Mutations in a nanobody directed at the phage PhiH1 repressor

The surface covered by the nanobody was a strongly acidic patch near the C-terminus of the phage PhiH1 repressor protein from Haloarcula, formed by a helix and the loop leading into it. All structures and outcomes described here were computed, and none was measured experimentally.

Target sequence: MAVEPPDELKLTETDFLILSVLRDGRNIPANIALDIDRARNYINQRMPYLLDYGLVEKIGPYEDSGLYELTERGRLAYEHRAEYHHDGVDFDELLDELVDED

Starting nanobody sequence: DVQLVESGGGVVQPGGSLRLSCVASGYSISNLAVGWYRQAPGKEREKVAHIKTDGRTDYADSAKGRFTISRDESKNTVYLQMNSLRPEDTAAYYCRALSVRTGLVYWGQGTLVTVSS

This is the structural model for those sequences.
Amino acid sequence: MAVEPPDELKLTETDFLILSVLRDGRNIPANIALDIDRARNYINQRMPYLLDYGLVEKIGPYEDSGLYELTERGRLAYEHRAEYHHDGVDFDELLDELVDED
Amino acid sequence: DVQLVESGGGVVQPGGSLRLSCVASGYSISNLAVGWYRQAPGKEREKVAHIKTDGRTDYADSAKGRFTISRDESKNTVYLQMNSLRPEDTAAYYCRALSVRTGLVYWGQGTLVTVSS
């Protein structure tokens, strides 16, 4: 059962591992789960959060195609992942500013 | 180390104007997203205006049409021009900057604006 994501951007270690796999190209949860050594069910639970945050998007003509890729915002989230953990950082606003610079 | 110093506050009658300045040091404002916030006694701090590194601006509804945010990179300064001031604009005004390189947020010490008849 998917839990509605919080209003503010909250990412887990698994989220960043998912993003790291998707840097190499579009992929499906089953492959991602194997690459990062996590249960496929847990990857599927995180994808709605990453979609809602705008970090990934689904690819293909069907809603349940299973194929995902990074957005520009998602690529930037991974690139700046070290800053996510620093005190005094506004990560959501940082991503908003960086996407707009393109 | 980034420091922000606000100035330009004061006492003004309703309908008057003030220009606030936020001078940044230790970092170029070309890499800062800067906003003006205000806090009246007993109220929460609220955003008034914001300017992105690309120059795009955004305003709170209470400020639209009366306030203008701008910047001068040669002086490393962000301005808030406040026109048609009202008693409800009375507050401490703070400059807030976000580094687009690190995501770190910096606050100034504030400048007081009093609008009274």

Residues were numbered sequentially along each chain, without an antibody numbering scheme. At the start, the nanobody's third binding loop, CDR3, ran along target loop residues Gly88 to Asp90 and reached Glu93, Leu94 and Glu97 on the helix, which CDR1 and CDR2 also touched. Each candidate was made from the best design so far, termed the baseline, and compared with it.

The first candidate carried arginine in place of Leu104, a CDR3 residue that rested against target Gly88 and Val89. It was predicted to bind far worse, and no reliable complex emerged. Although the target was acidic, a long, charged side chain apparently did not suit this uncharged part of its loop.

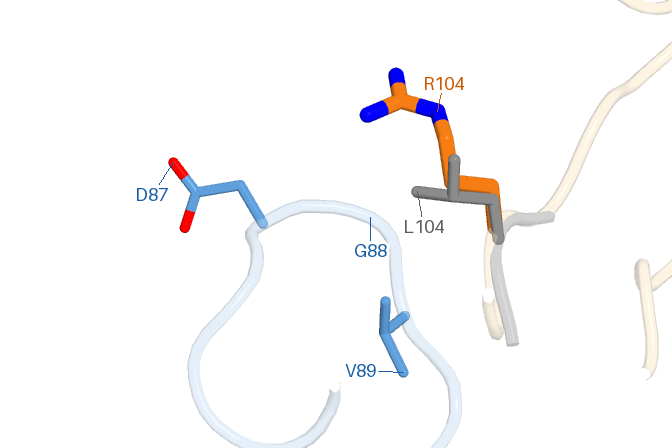
Arginine (orange) in place of binder Leu104 (gray), with target Asp87, Gly88 and Val89 in blue. In every panel, a dashed line is a polar contact in that particular model; the text counts only contacts that most of the models share.

The next candidate combined histidine in place of Lys52 with valine in place of Leu104. The CDR2 lysine had lain against target Glu97, and the leucine against Gly88 and Val89. Predicted affinity was higher, and this became the baseline. His52 kept the contact with Glu97 and added a hydrogen bond to it, while Val104 only grazed target Asp87, Gly88 and Val89. Binder His50 also moved its hydrogen bond from Glu93 to Glu97. Better hydrogen bonding around Glu97 may have explained the gain, but neither mutation was tested alone.

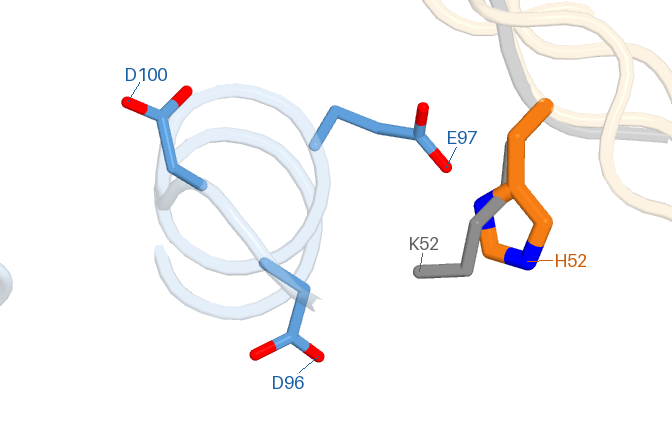
Histidine in place of binder Lys52, with target Asp96, Glu97 and Asp100.

Isoleucine in place of Gly103 was then paired with leucine in place of Val104. The CDR3 glycine had formed a backbone-to-backbone hydrogen bond with target Asp90, and the valine had lightly touched the same loop. The candidate ranked far worse and could not be placed on the target with confidence. Because the starting design had accommodated Leu104, suspicion fell on the branched isoleucine, which may have kept the backbones apart.

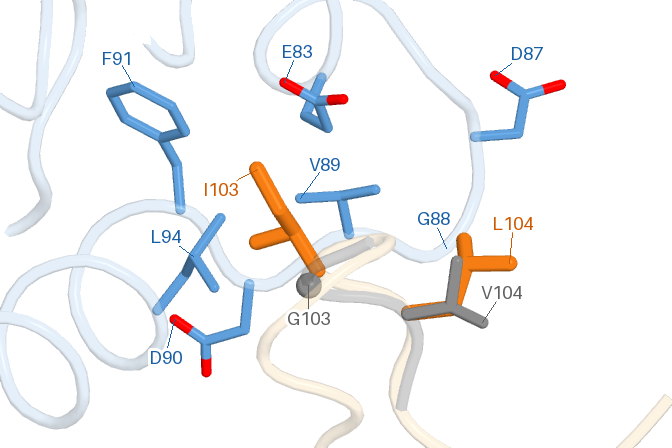
Isoleucine and leucine in place of binder Gly103 and Val104, with target Glu83, Asp87 to Phe91, and Leu94.

Proline in place of Gly103 altered the backbone partner of target Asp90 with no accompanying mutation. It was predicted to diminish binding greatly, and the binding geometry was uncertain. Proline lacks an amide hydrogen and restricts backbone angles, either of which could have disrupted pairing with the target loop.

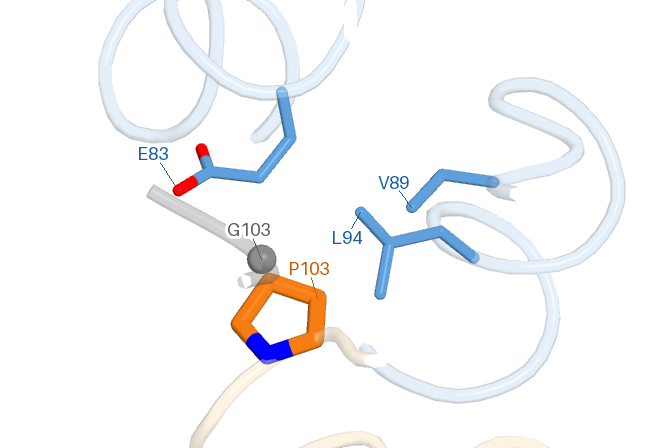
Proline in place of binder Gly103, with target Glu83, Val89 and Leu94.

Another candidate had aspartate in place of Leu98 and leucine in place of Gly103. In CDR3, Leu98 had sat against target Asp90, Glu93 and Leu94, near the glycine's bond to Asp90. Predicted affinity was much lower, with no dependable model of the complex. Aspartate would have brought negative charge among acidic residues and given up a hydrophobic contact, although the loss of glycine could have been enough by itself.

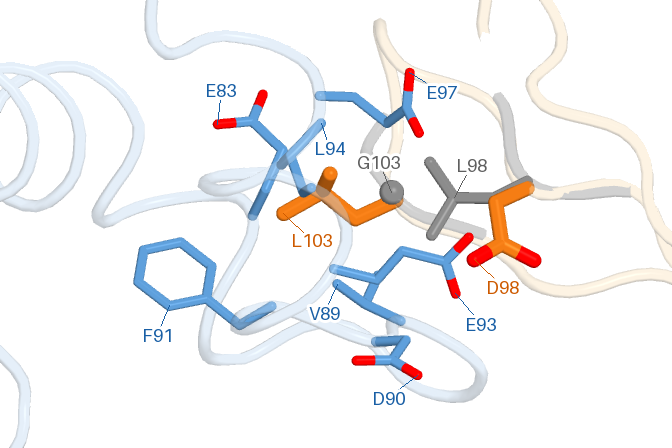
Aspartate and leucine in place of binder Leu98 and Gly103, with target residues including Asp90, Glu93 and Leu94.

Methionine in place of Gly103 put a flexible, unbranched side chain on the residue bonded to target Asp90. This candidate was predicted to bind much worse, and its contacts could not be assigned. Side-chain flexibility seemingly did not compensate for added bulk so close to the target.

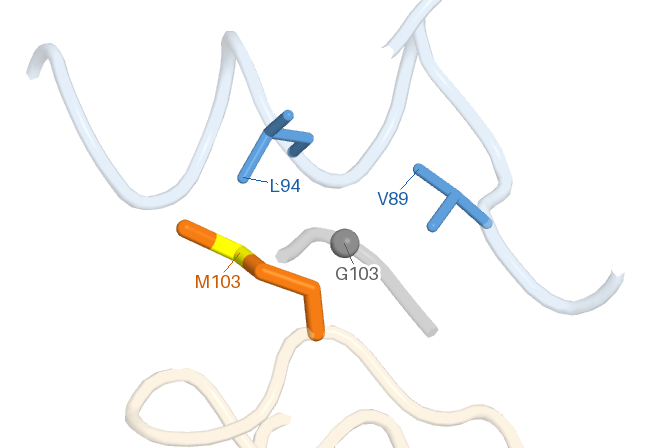
Methionine in place of binder Gly103, with target Val89 and Leu94.

Lysine in place of Arg96 was tested together with aspartate in place of Gly103. The CDR3 arginine had formed salt bridges with target Glu93 and with Asp90, the glycine's backbone partner. The pair ranked far worse and gave no trustworthy structure. Lysine kept the charge but lacked arginine's broad hydrogen-bonding group, and the aspartate may have been repelled by Asp90. The two effects could not be separated.

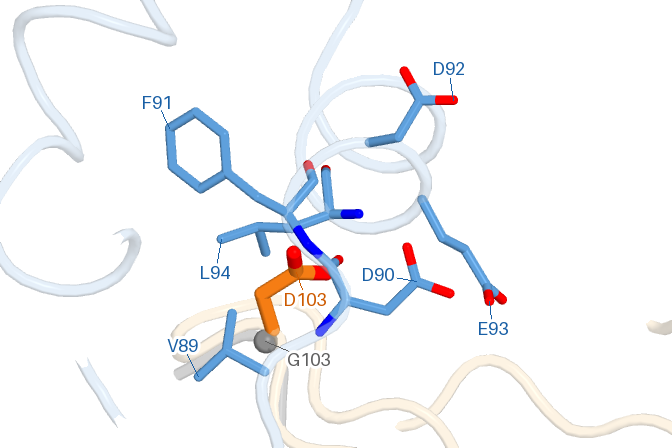
Aspartate in place of binder Gly103, with target Val89 to Leu94.

A further CDR3 mutation put lysine in place of Thr102, which had made only glancing contact with target Glu83, Val89 and Leu94. It was predicted to diminish binding sharply, and the nanobody's position was left unresolved. The threonine's slight contacts did not explain so large an effect, though there may have been too little room for lysine.

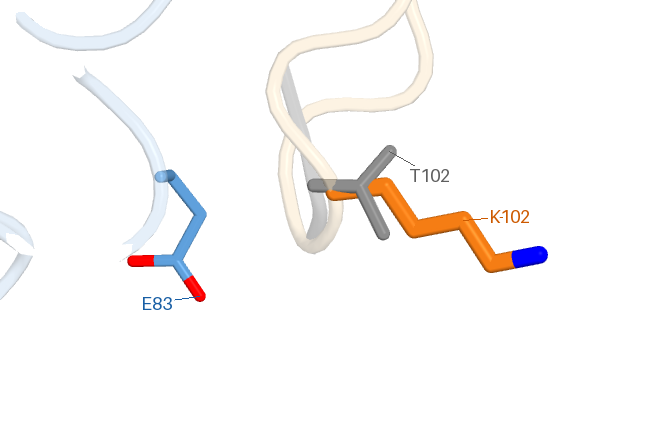
Lysine in place of binder Thr102, with target Glu83.

Aspartate in place of Thr53 came with glycine in place of Val104. The CDR2 threonine had made a backbone hydrogen bond to target Glu97, and the valine had brushed Asp87, Gly88 and Val89. Predicted affinity was far lower, and no clear binding mode was found. Repulsion from the acidic helix and a looser CDR3 with consecutive glycines were both plausible causes.

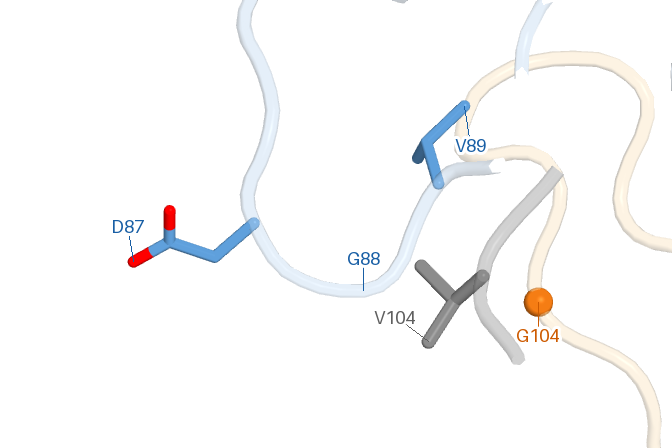
Glycine in place of binder Val104, with target Asp87, Gly88 and Val89.

Histidine in place of Arg56 changed a CDR2 residue that had lain along target Glu101 and formed a salt bridge with it. The candidate ranked much worse, without a credible bound arrangement. Being shorter and mostly uncharged at neutral pH, histidine probably could not maintain the ion pair.

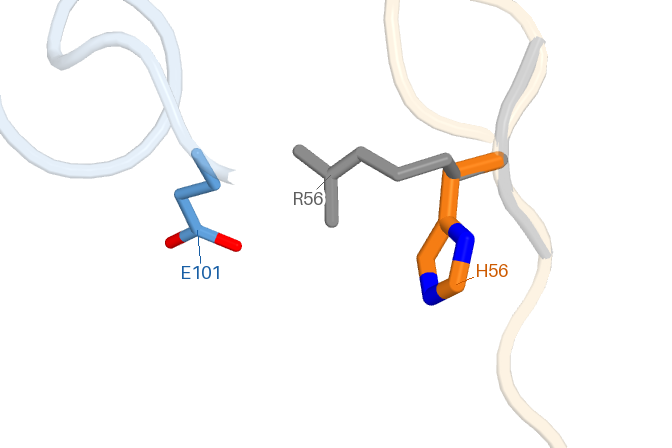
Histidine in place of binder Arg56, with target Glu101.

Also in CDR2, serine was introduced in place of Asp54, which had no consistent contact with the target. The mutation was predicted to boost binding and was carried into the baseline. Ser54 formed a hydrogen bond with target Asp100. In addition, binder His52 came to rest against Asp100, and binder Thr53 gained a hydrogen bond to Glu101. Exchanging a negative charge for a small hydroxyl group likely let CDR2 settle against the acidic helix.

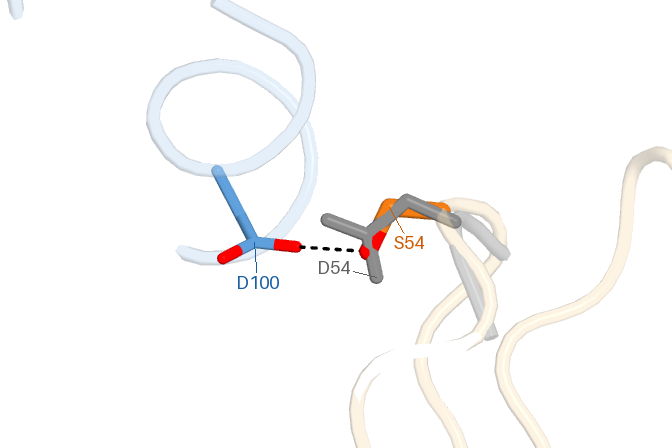
Serine in place of binder Asp54, with target Asp100.

The following candidate had leucine in place of both Ala33 and Thr102. The CDR1 alanine had sat against target Glu97, while the threonine had skimmed Glu83, Val89 and Leu94. It was predicted to bind far worse, and its interface could not be modelled reliably. Either larger side chain might have crowded the target.

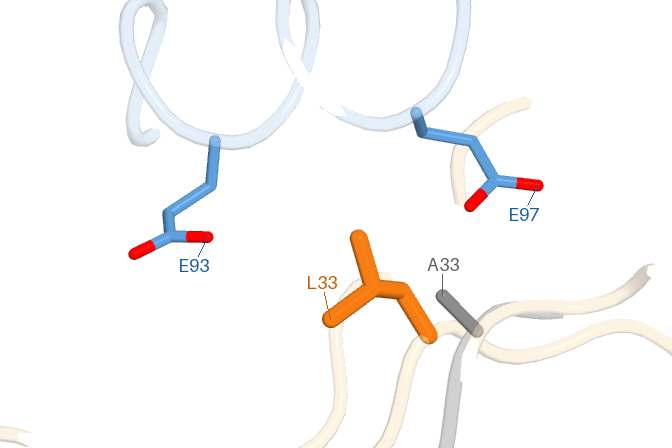
Leucine in place of binder Ala33, with target Glu93 and Glu97.

Serine in place of Thr102 removed a methyl group from the residue bordering target Glu83, Val89 and Leu94. Predicted affinity was essentially unchanged, and the baseline kept threonine. Serine made the same faint contacts, suggesting that the methyl group mattered little and that a small polar residue was sufficient.

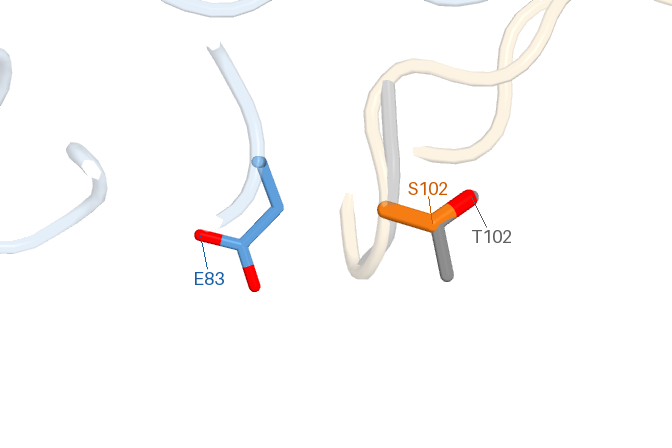
Serine in place of binder Thr102, with target Glu83.

Asparagine in place of Gly103 brought a neutral, polar side chain to the site of the backbone bond with target Asp90. This candidate ranked far worse, and no convincing complex was obtained. Asparagine can often adopt backbone angles otherwise favored by glycine, so the result hinted that space for a side chain was limiting.

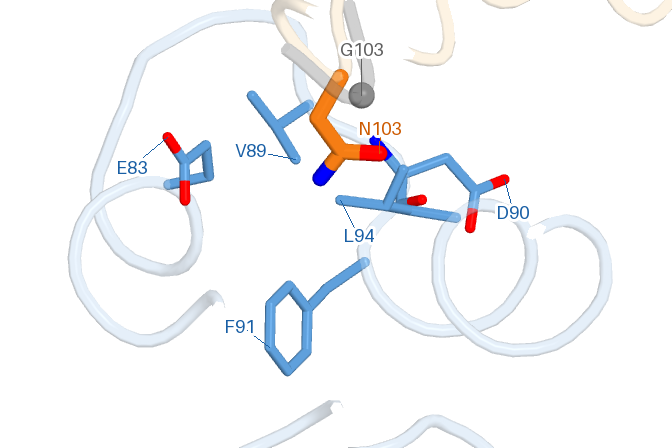
Asparagine in place of binder Gly103, with target residues including Val89, Asp90 and Leu94.

Lysine in place of His52 was combined with methionine in place of Leu98. The histidine had hydrogen-bonded to target Glu97 and lain against both Glu97 and Asp100, and the leucine had contacted Glu93 and Leu94. Together the mutations were predicted to diminish binding greatly, leaving the nanobody's placement in doubt. Losing the histidine's hydrogen bond may have contributed. However, the starting design had formed an interface with Lys52, so a poorer fit of methionine was also possible.

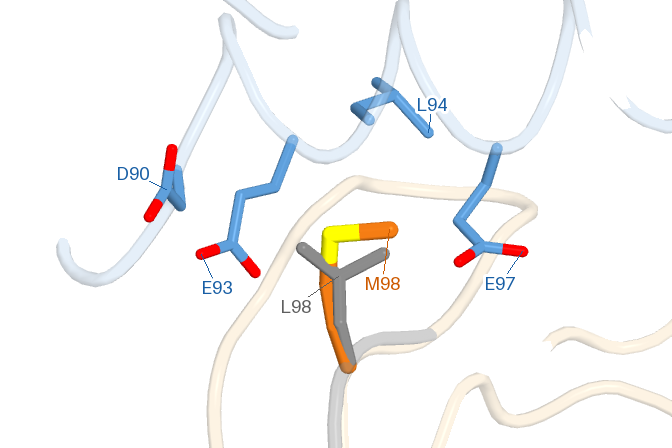
Methionine in place of binder Leu98, with target Asp90, Glu93, Leu94 and Glu97.

Serine in place of Arg96 put a short, neutral side chain where arginine had bridged target Asp90 and Glu93. Predicted affinity was much lower, and the complex was poorly defined. The likely cause was the loss of salt bridges that had tied CDR3 to both the loop and the helix.

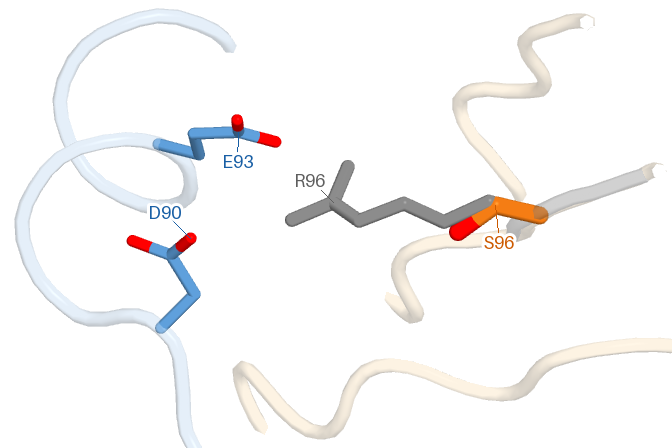
Serine in place of binder Arg96, with target Asp90 and Glu93.

Proline in place of Arg101 altered a CDR3 residue that had only marginal contact with target Glu83. The candidate was predicted to bind better and became the baseline. Pro101 lightly touched target His80, Glu83 and Leu94, and binder Thr53 gained a hydrogen bond to Glu97. The proline's own contacts seemed too slight to explain the gain, which may instead have come from stiffening CDR3 in a suitable shape.

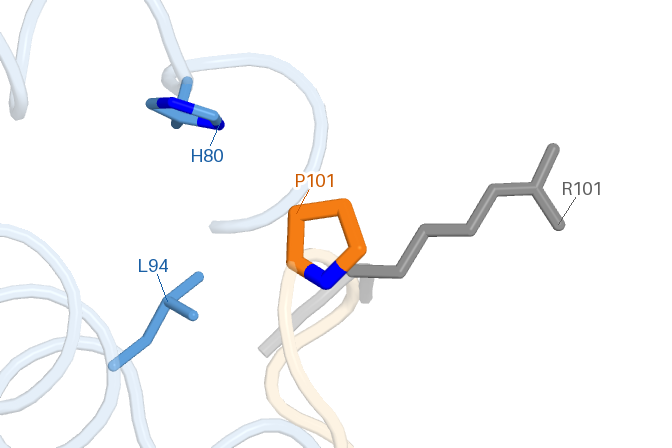
Proline in place of binder Arg101, with target His80 and Leu94.

This last candidate was the best overall. It carried histidine in place of Lys52, serine in place of Asp54, proline in place of Arg101 and valine in place of Leu104. It ranked far better than the starting design, and its interface was predicted with confidence.

Final nanobody sequence: DVQLVESGGGVVQPGGSLRLSCVASGYSISNLAVGWYRQAPGKEREKVAHIHTSGRTDYADSAKGRFTISRDESKNTVYLQMNSLRPEDTAAYYCRALSVPTGVVYWGQGTLVTVSS

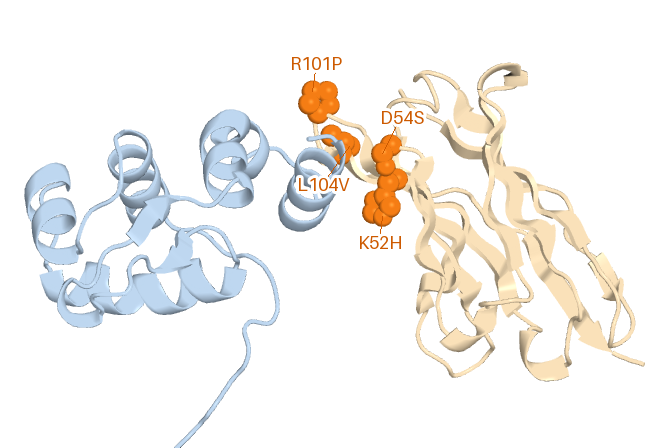
The final complex, with the target in pale blue, the binder in pale orange and the side chains that differ from the start as orange spheres.

Taken together, the predictions favored a binder that paired backbone to backbone with the target loop, through Gly103 to target Asp90 and Val105 to target Gly88. Beside this pairing they favored arginine at binder position 96 for salt bridges to Asp90 and Glu93, and they retained the hydrophobic Leu98 against target Leu94. Along the helix, target Glu97 was held by hydrogen bonds from binder His50, His52 and Thr53, with Ala33 and Val100 packed against it. A small, neutral hydrogen-bonding residue was preferred at binder position 54. Arginine was preferred at position 56, where its salt-bridge partner in the final model was Asp100 instead of Glu101.

The predictions argued most consistently against replacing binder Gly103, since every candidate lacking it ranked far worse. They also disfavored removing Arg96 or Arg56, keeping aspartate at position 54, and adding long basic side chains at positions 102 or 104, where a small polar and an aliphatic residue, respectively, were accommodated. Acidic residues at 53 or 98, methionine at 98, leucine at 33 or 102 and glycine at 104 were suspect, but were seen only in paired mutations. Despite the target's acidity, positive charge was favored only where it formed a defined salt bridge, and at position 101 proline ranked better than arginine.